# Nanobody edits against a SinR family protein

Target, a SinR family protein from the Rhizobium/Agrobacterium group: MAVFLVMLECEKVESYNRARKRIQPLVNCKLSGTTWLVEFDGDASELQQHLQEIILQNDSLFIAALNHDWASINMHLARRWLTEKRPTGPV

Starting nanobody, numbered sequentially along the chain: QVQLQESGGGLVQAGGSLRLSCAASGNIRLIFYMGWYRQAPGKEREFVAGIIRGRPDSADSVKGRFTISRDNAKNTVYLQMNSLKPEDTAVYYCAADTEYPPHDYWGQGTQVTVSS

Co-folded model of the target and the binder:
């Protein structure tokens, strides 16, 4: 299992709702309306394939693997999620 | 941090109209999405209409009949429902999403009943 930063900009509400439904079963932490931390068993390309079926032509998707070298200011839920033992199952 | 208050539900005859309101209060500047969902008995909650970063959209099943709009001064979204059909009968929920956690706020729901 690796942790990824996932940035998704949806133009339409339907795309946004589908993306949320696709991310919801994964262990995740939503950072903003466009950004999640996602735990996934695979690489960034495999996570892209998992998500891109719901992505429309004008939507944007960016995925990067997160290693141990991160920092934050005022991101208390993300910091807790990254540093604490995460629950198994739906988030 | 964000509270949603729905109003405007009720009983209406087929072909009639209703206007639902959802007023948001609290830390409202964080809201980037507001929308309406509905749940009929024995069915899953489904999307009806929403506004994401000022862009309105609606489900295909209600396009042409339902219109979503927003009054930014009151931080309120409206769902104008026209040409109502018995299959529109459901509990309608207002939802909001924010730029920062906590995310995913829901109202308590308002019943819409369309009689034949």
């Amino acid at each position: 299992m690796a942790v990824f930063l996932v940035m998704l900009e949806c133009e339409k509400v339907e795309s946004y709702n589908r993306a949320r439904k696709r991310i919801q079963p994964l262990v995740n932490c939503k950072l903003s309306g466009t950004t999640w931390l996602v735990e996934f068993d695979g690489d960034a390309s495999e996570l892209q394939q998992h998500l891109q079926e719901i992505i429309l032509q004008n939507d944007s998707l960016f995925i990067a693997a997160l290693n141990h070298d991160w920092a934050s200011i005022n991101m208390h839920l993300a910091r807790r999620w990254l540093t604490e033992k995460r629950p198994t199952g739906p988030v | 941090q964000v509270q949603l208050q729905e109003s405007g539900g009720g009983l209406v005859q087929a072909g009639g109209s209703l206007r639902l309101s959802c007023a948001a209060s609290g830390n409202i500047r964080l809201i980037f999405y507001m929308g309406w969902y509905r749940q009929a008995p024995g069915k899953e909650r489904e999307f009806v209409a929403g506004i994401i970063r000022g862009r309105p959209d609606s489900a295909d099943s209600v396009k042409g009949r339902f219109t979503i709009s927003r009054d930014n001064a009151k931080n309120t979204v409206y769902l104008q429902m026209n040409s109502l059909k018995p299959e529109d009968t459901a509990v309608y929920y207002c939802a909001a999403d924010t730029e920062y956690p906590p995310h995913d706020y829901w109202g308590q729901g308002t019943q819409v009943t369309v009689s034949s």

All structures and binding changes are computed predictions, and none has been checked by measurement.

## Y33W + P102Q

Y33W + P102Q is predicted to boost binding over the starting nanobody, which has no reliable pose. In CDR1, W33 lays its broad ring against target V13, Y16 and N17, while Q102 in CDR3 meets target K30. Either edit could be responsible. This mutant becomes the template, the best design so far and the base for further edits.

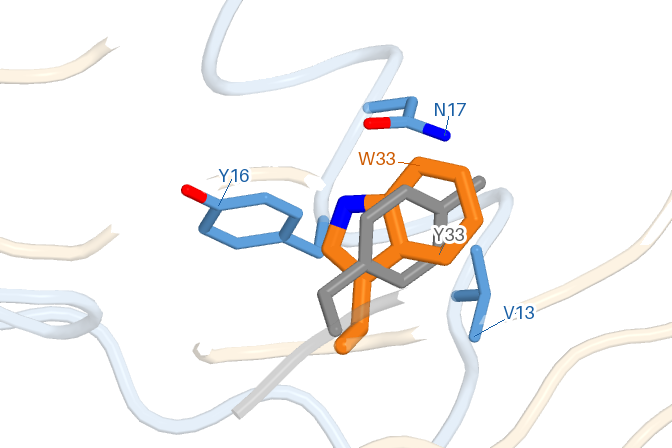
Y33W beside target V13, Y16 and N17, with the old side chain gray, the new one orange and target residues blue. In every panel, a dashed line is a polar contact in that particular model; the discussion ignores those that don't recur across predictions.

## F32L + D97F + E99Y

F32L + D97F + E99Y is expected to reduce affinity sharply, and the pose becomes uncertain. In the template, F32 rests on target Y16, G33 and T34, and E99 hydrogen-bonds to the target's G33 backbone. CDR3 residue D97 forms salt bridges with target R20 and K30, which phenylalanine cannot replace.

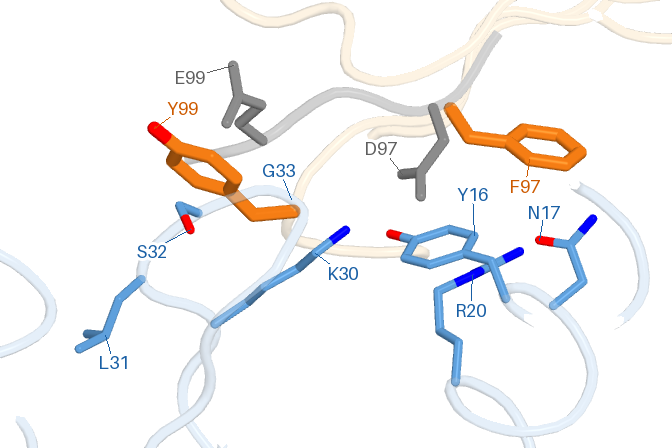
E99Y and D97F laid onto the template's pose, near target Y16, R20, K30 and G33.

## I52T + Y100I

With I52T + Y100I, the nanobody is much less likely to bind, by the model, and has no dependable pose. Threonine offers less nonpolar surface where CDR2 residue I52 covers target K12, V13 and Y16. Isoleucine lacks the ring and hydroxyl with which Y100 engages target K30, L31, M75, L77 and A78.

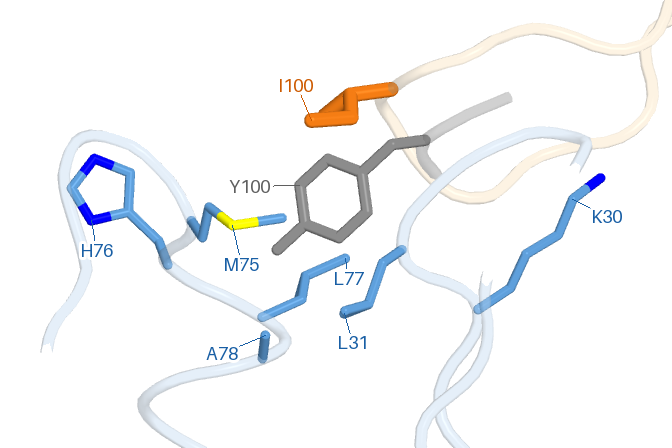
Y100I near target K30, L31, M75, L77 and A78.

## G50Q + D97T

G50Q + D97T is predicted to bind far more weakly, with no settled pose. G50 in CDR2 only grazes target V13, and glutamine may crowd that spot. Threonine also removes the charge that pairs D97 with target R20 and K30.

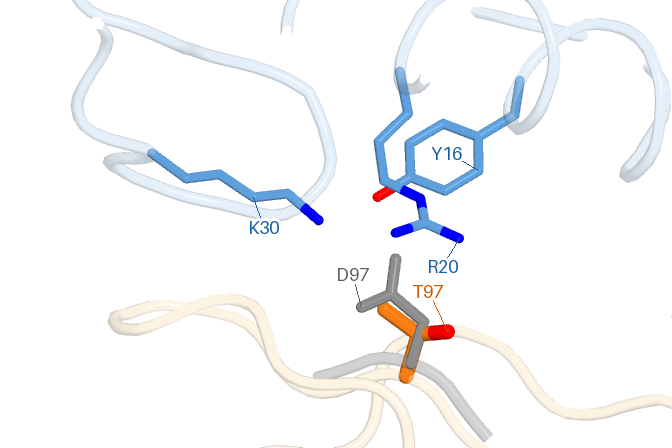
D97T laid onto the template's pose, near target Y16, R20 and K30.

## D97L

D97L alone is predicted to diminish binding greatly, again leaving the pose unresolved. Leucine can make neither the aspartate's hydrogen bond to target Y16 nor its salt bridges to R20 and K30. This template appears to depend on those polar links.

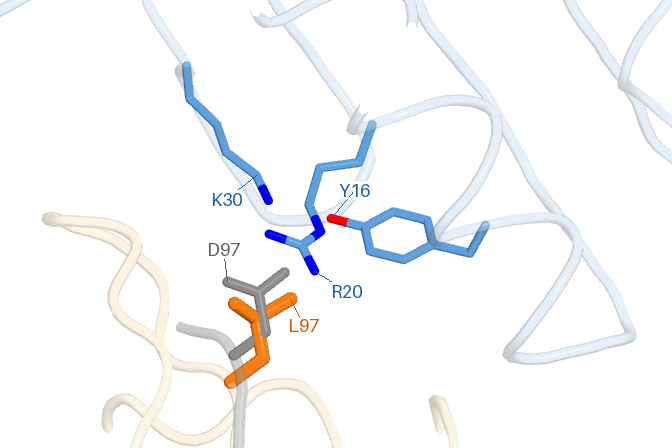
D97L near target Y16, R20 and K30.

## R55G + E99A + Y100D

R55G + E99A + Y100D is expected to reduce affinity. The edits remove the side chains that reach target C10 and E11 from binder position 55, S32 and G33 from 99, and the patch around L31 and L77 from 100. No reliable pose remains to distinguish these losses.

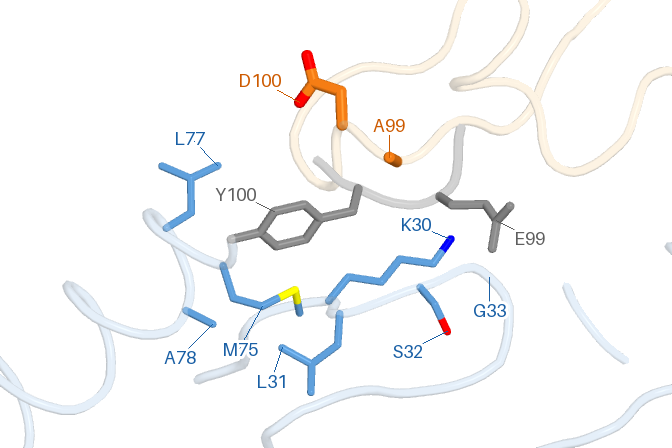
Y100D and E99A laid onto the template's pose, near target K30, L31, S32, G33 and L77.

## F32L + Y100L + Q102D

By the model, F32L + Y100L + Q102D is less likely to bind, and its placement is uncertain. The leucines replace rings that cover target Y16 and L31, respectively. An aspartate near target K30 might seem favorable, but any benefit fails to offset the other edits.

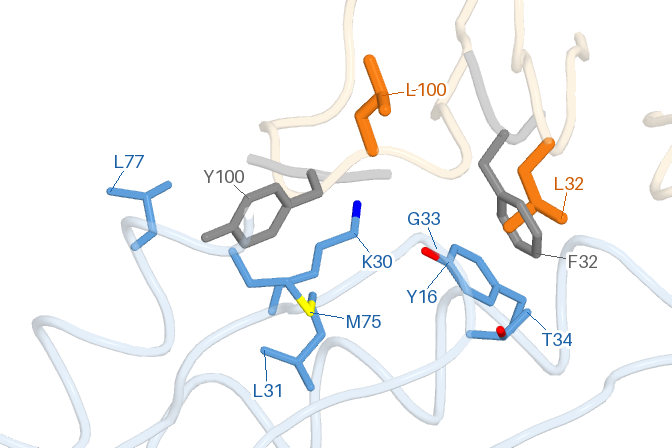
Y100L and F32L near target Y16, K30, L31, G33, T34 and L77.

## P101D

P101D is predicted to bind more tightly and becomes the template. Proline's contact with target L77 gives way to a backbone hydrogen bond with target K30. Binder Y100 leaves L77 for S32, E99 pairs backbones with target G33, and D57 gains a salt bridge to target K12. Removing proline probably lets CDR3 align better with the target strand.

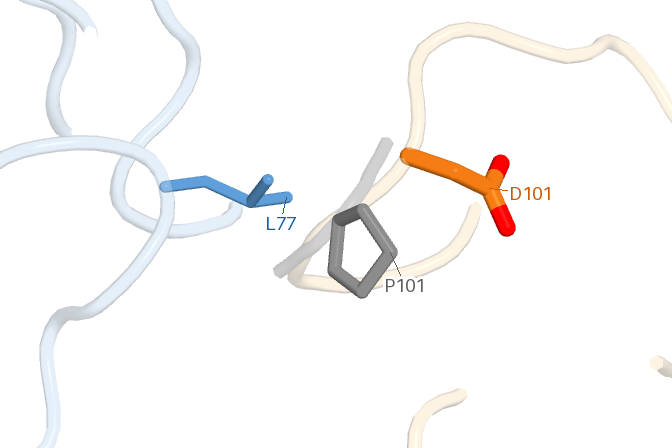
P101D near target L77.

## R53N + D97L

R53N + D97L is expected to enhance affinity and is carried forward. CDR2 gives up the salt bridge from R53 to target E9, and L97 packs against target Y16 and R20 without the aspartate's polar bonds. These contacts do not explain the gain. Since D97L alone hurt earlier, its effect seems to depend on context, perhaps on P101D or R53N.

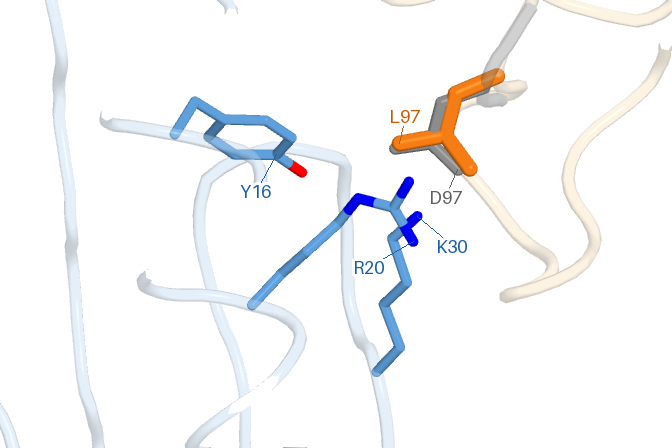
D97L near target Y16, R20 and K30.

## W33E + D101S

Predicted binding falls steeply with W33E + D101S. Glutamate abandons the tryptophan's packing against target V13 and Y16, a largely nonpolar surface ill suited to a charge. S101 loses the backbone bond to target K30, and binder Q102 slips off that residue too.

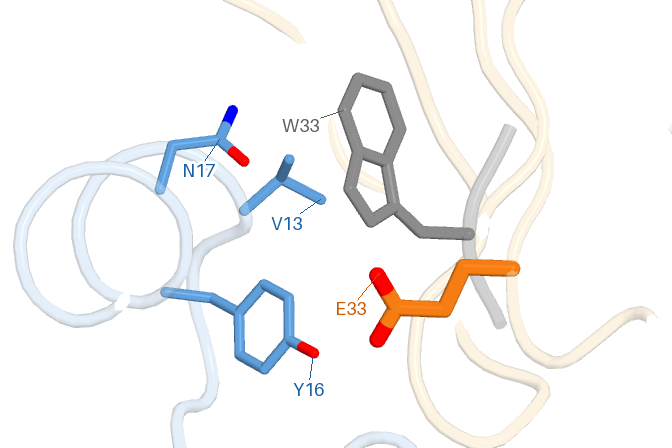
W33E near target V13, Y16 and N17.

## F32S + S58Y

F32S + S58Y is much less likely to bind, by the model. Serine still touches target Y16 and hydrogen-bonds to K30, but leaves G33 and T34 uncovered, while Y58 merely brushes target K12. Despite new contacts elsewhere, binder E99 and D101 lose backbone bonds, suggesting that the F32 ring helps seat CDR3.

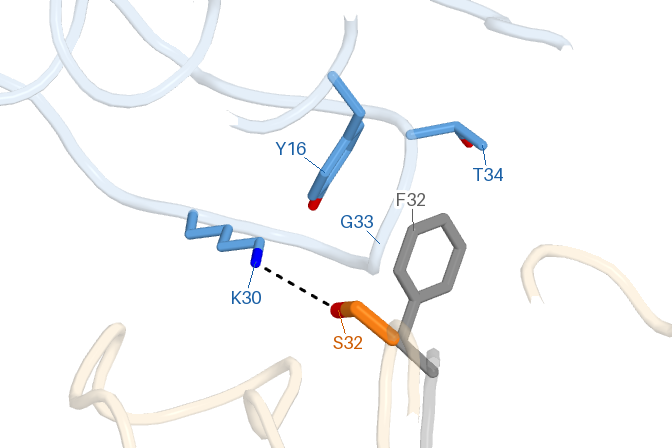
F32S near target Y16, K30, G33 and T34.

## L97E

L97E leaves predicted affinity about the same, so the template stays. Glutamate keeps the packing on target Y16 and R20 and restores the Y16 hydrogen bond and the salt bridges to R20 and K30. Binder D57 meanwhile loses its bonds to target K12 and V13, which may cancel the benefit.

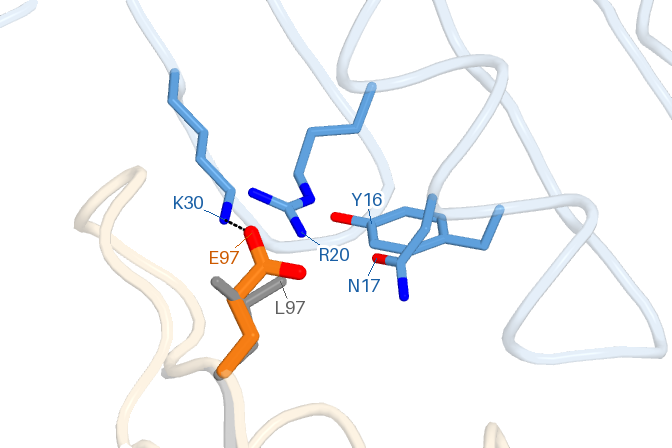
L97E near target Y16, N17, R20 and K30.

## T98Y + D101Y

T98Y + D101Y makes little difference to modelled binding and is not kept. Y98 loses the threonine's backbone bond to target K30, while binder Q102 gains bonds to target R20 and Q24. Y101 retains its backbone bond to K30, so that link does not require aspartate.

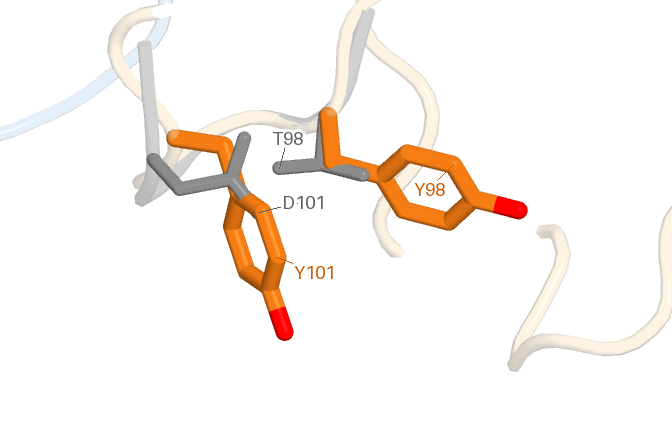
D101Y and T98Y, with no target residue close enough to be drawn.

## M34I + H103D

M34I + H103D is predicted to boost binding and becomes the template. Neither methionine nor isoleucine at CDR1 position 34 holds a target contact. In CDR3, D103 comes just within reach of target R20, where a negative charge may help. Binder Q102 trades its packing on target K30 for backbone bonds to R20 and Q24.

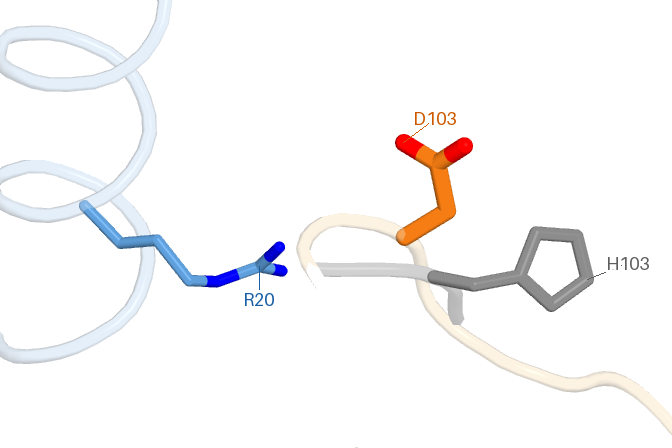
H103D near target R20.

## F32W + L97Q

The F32W + L97Q mutant is predicted to bind more weakly. W32 covers the same target residues as phenylalanine, while Q97 hydrogen-bonds to target R20 but leaves Y16. That lost packing or the larger ring may outweigh contacts gained elsewhere.

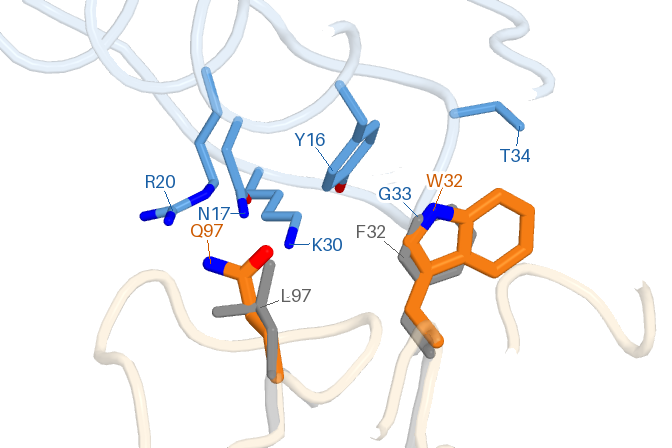
F32W and L97Q near target Y16, R20, G33 and T34.

## P56I + S58Q + Y100K

Affinity is expected to rise with P56I + S58Q + Y100K, the next template. In CDR2, I56 makes no lasting contact and Q58 skims target K12. K100 exchanges tyrosine's packing on target L31 and S32 for a hydrogen bond to the L31 backbone. Framework Y37 engages target E14, and binder K63 no longer sits near the like-charged target K12. No edit can be credited alone.

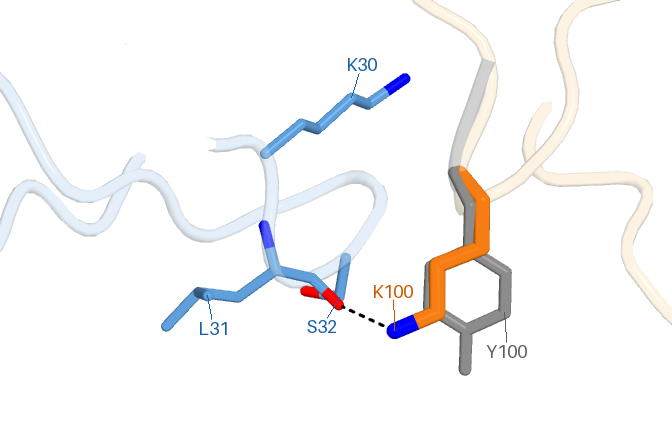
Y100K near target K30, L31 and S32.

## R55H + K100F + Q102Y

R55H + K100F + Q102Y is predicted to diminish binding. H55 packs against target E11, and Y102 spreads over target Q24, N28 and K30 but loses the backbone bond to Q24. F100 touches target L31 without lysine's hydrogen bond, and binder K63 again approaches target K12. These polar costs may exceed the value of the added packing.

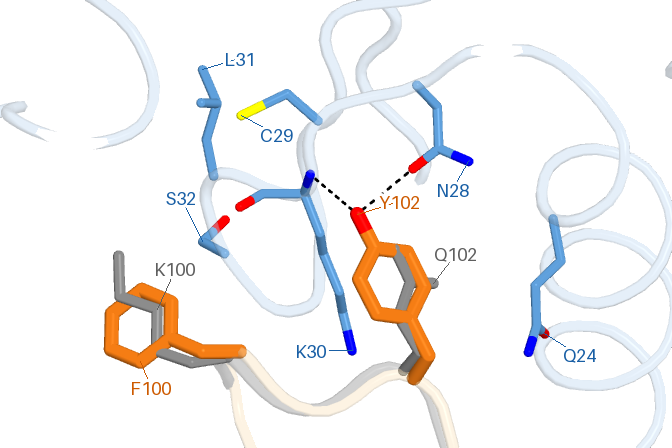
Q102Y and K100F near target Q24, N28, K30 and L31.

## D57E + E99L

D57E + E99L is expected to reduce affinity severely, and no trustworthy pose survives. Glutamate keeps the charge of D57 but may be too long to bridge target K12 and the V13 backbone. Leucine cannot make the E99 side chain's hydrogen bond to target G33.

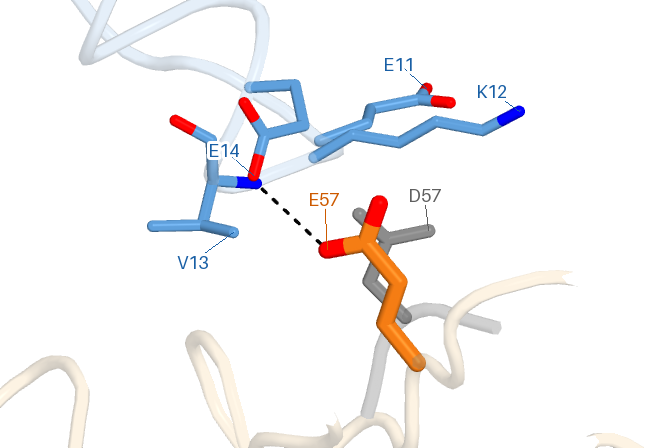
D57E near target E11, K12, V13 and E14.

## The final design and the target's preferences

The best design carries Y33W + M34I + R53N + P56I + S58Q + D97L + Y100K + P101D + P102Q + H103D. It has a confidently modelled interface and is predicted to bind far more tightly than the starting nanobody.

Final sequence: QVQLQESGGGLVQAGGSLRLSCAASGNIRLIFWIGWYRQAPGKEREFVAGIINGRIDQADSVKGRFTISRDNAKNTVYLQMNSLKPEDTAVYYCAALTEKDQDDYWGQGTQVTVSS

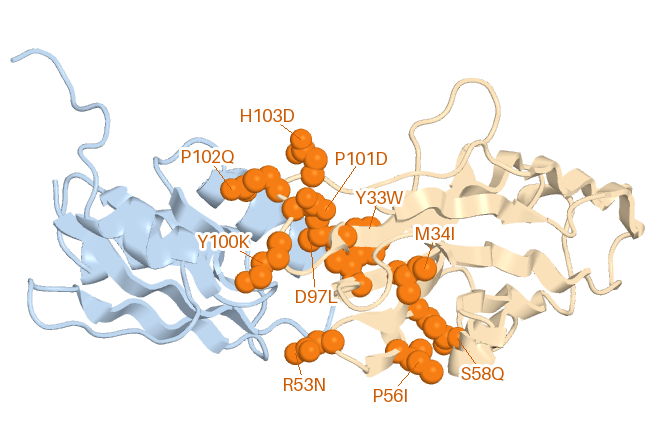
The final complex, with the target pale blue, the binder pale orange and side chains that differ from the start as orange spheres.

The predictions favor covering the target's V13 and Y16 helix face with aromatic and aliphatic side chains: binder F32, W33, F47 and I52. Polar contacts surround this patch, with binder D57 at target K12, Y37 at E14 and N17, and D104 at R20. Binder position 97 accepts leucine or glutamate in the later template, although the earlier one appears to need its acid.

They also favor a CDR3 that hydrogen-bonds along target K30 to G33, largely through backbone atoms. This suits glutamate at binder position 99, a donor such as lysine at 100, no proline at 101, and glutamine at 102 reaching target R20, Q24 and N28.

Edits to avoid include replacing binder F32 or E99, putting a charge at 33, shrinking I52 and lengthening D57. Each appears only in combination with other edits, so these cautions are inferences.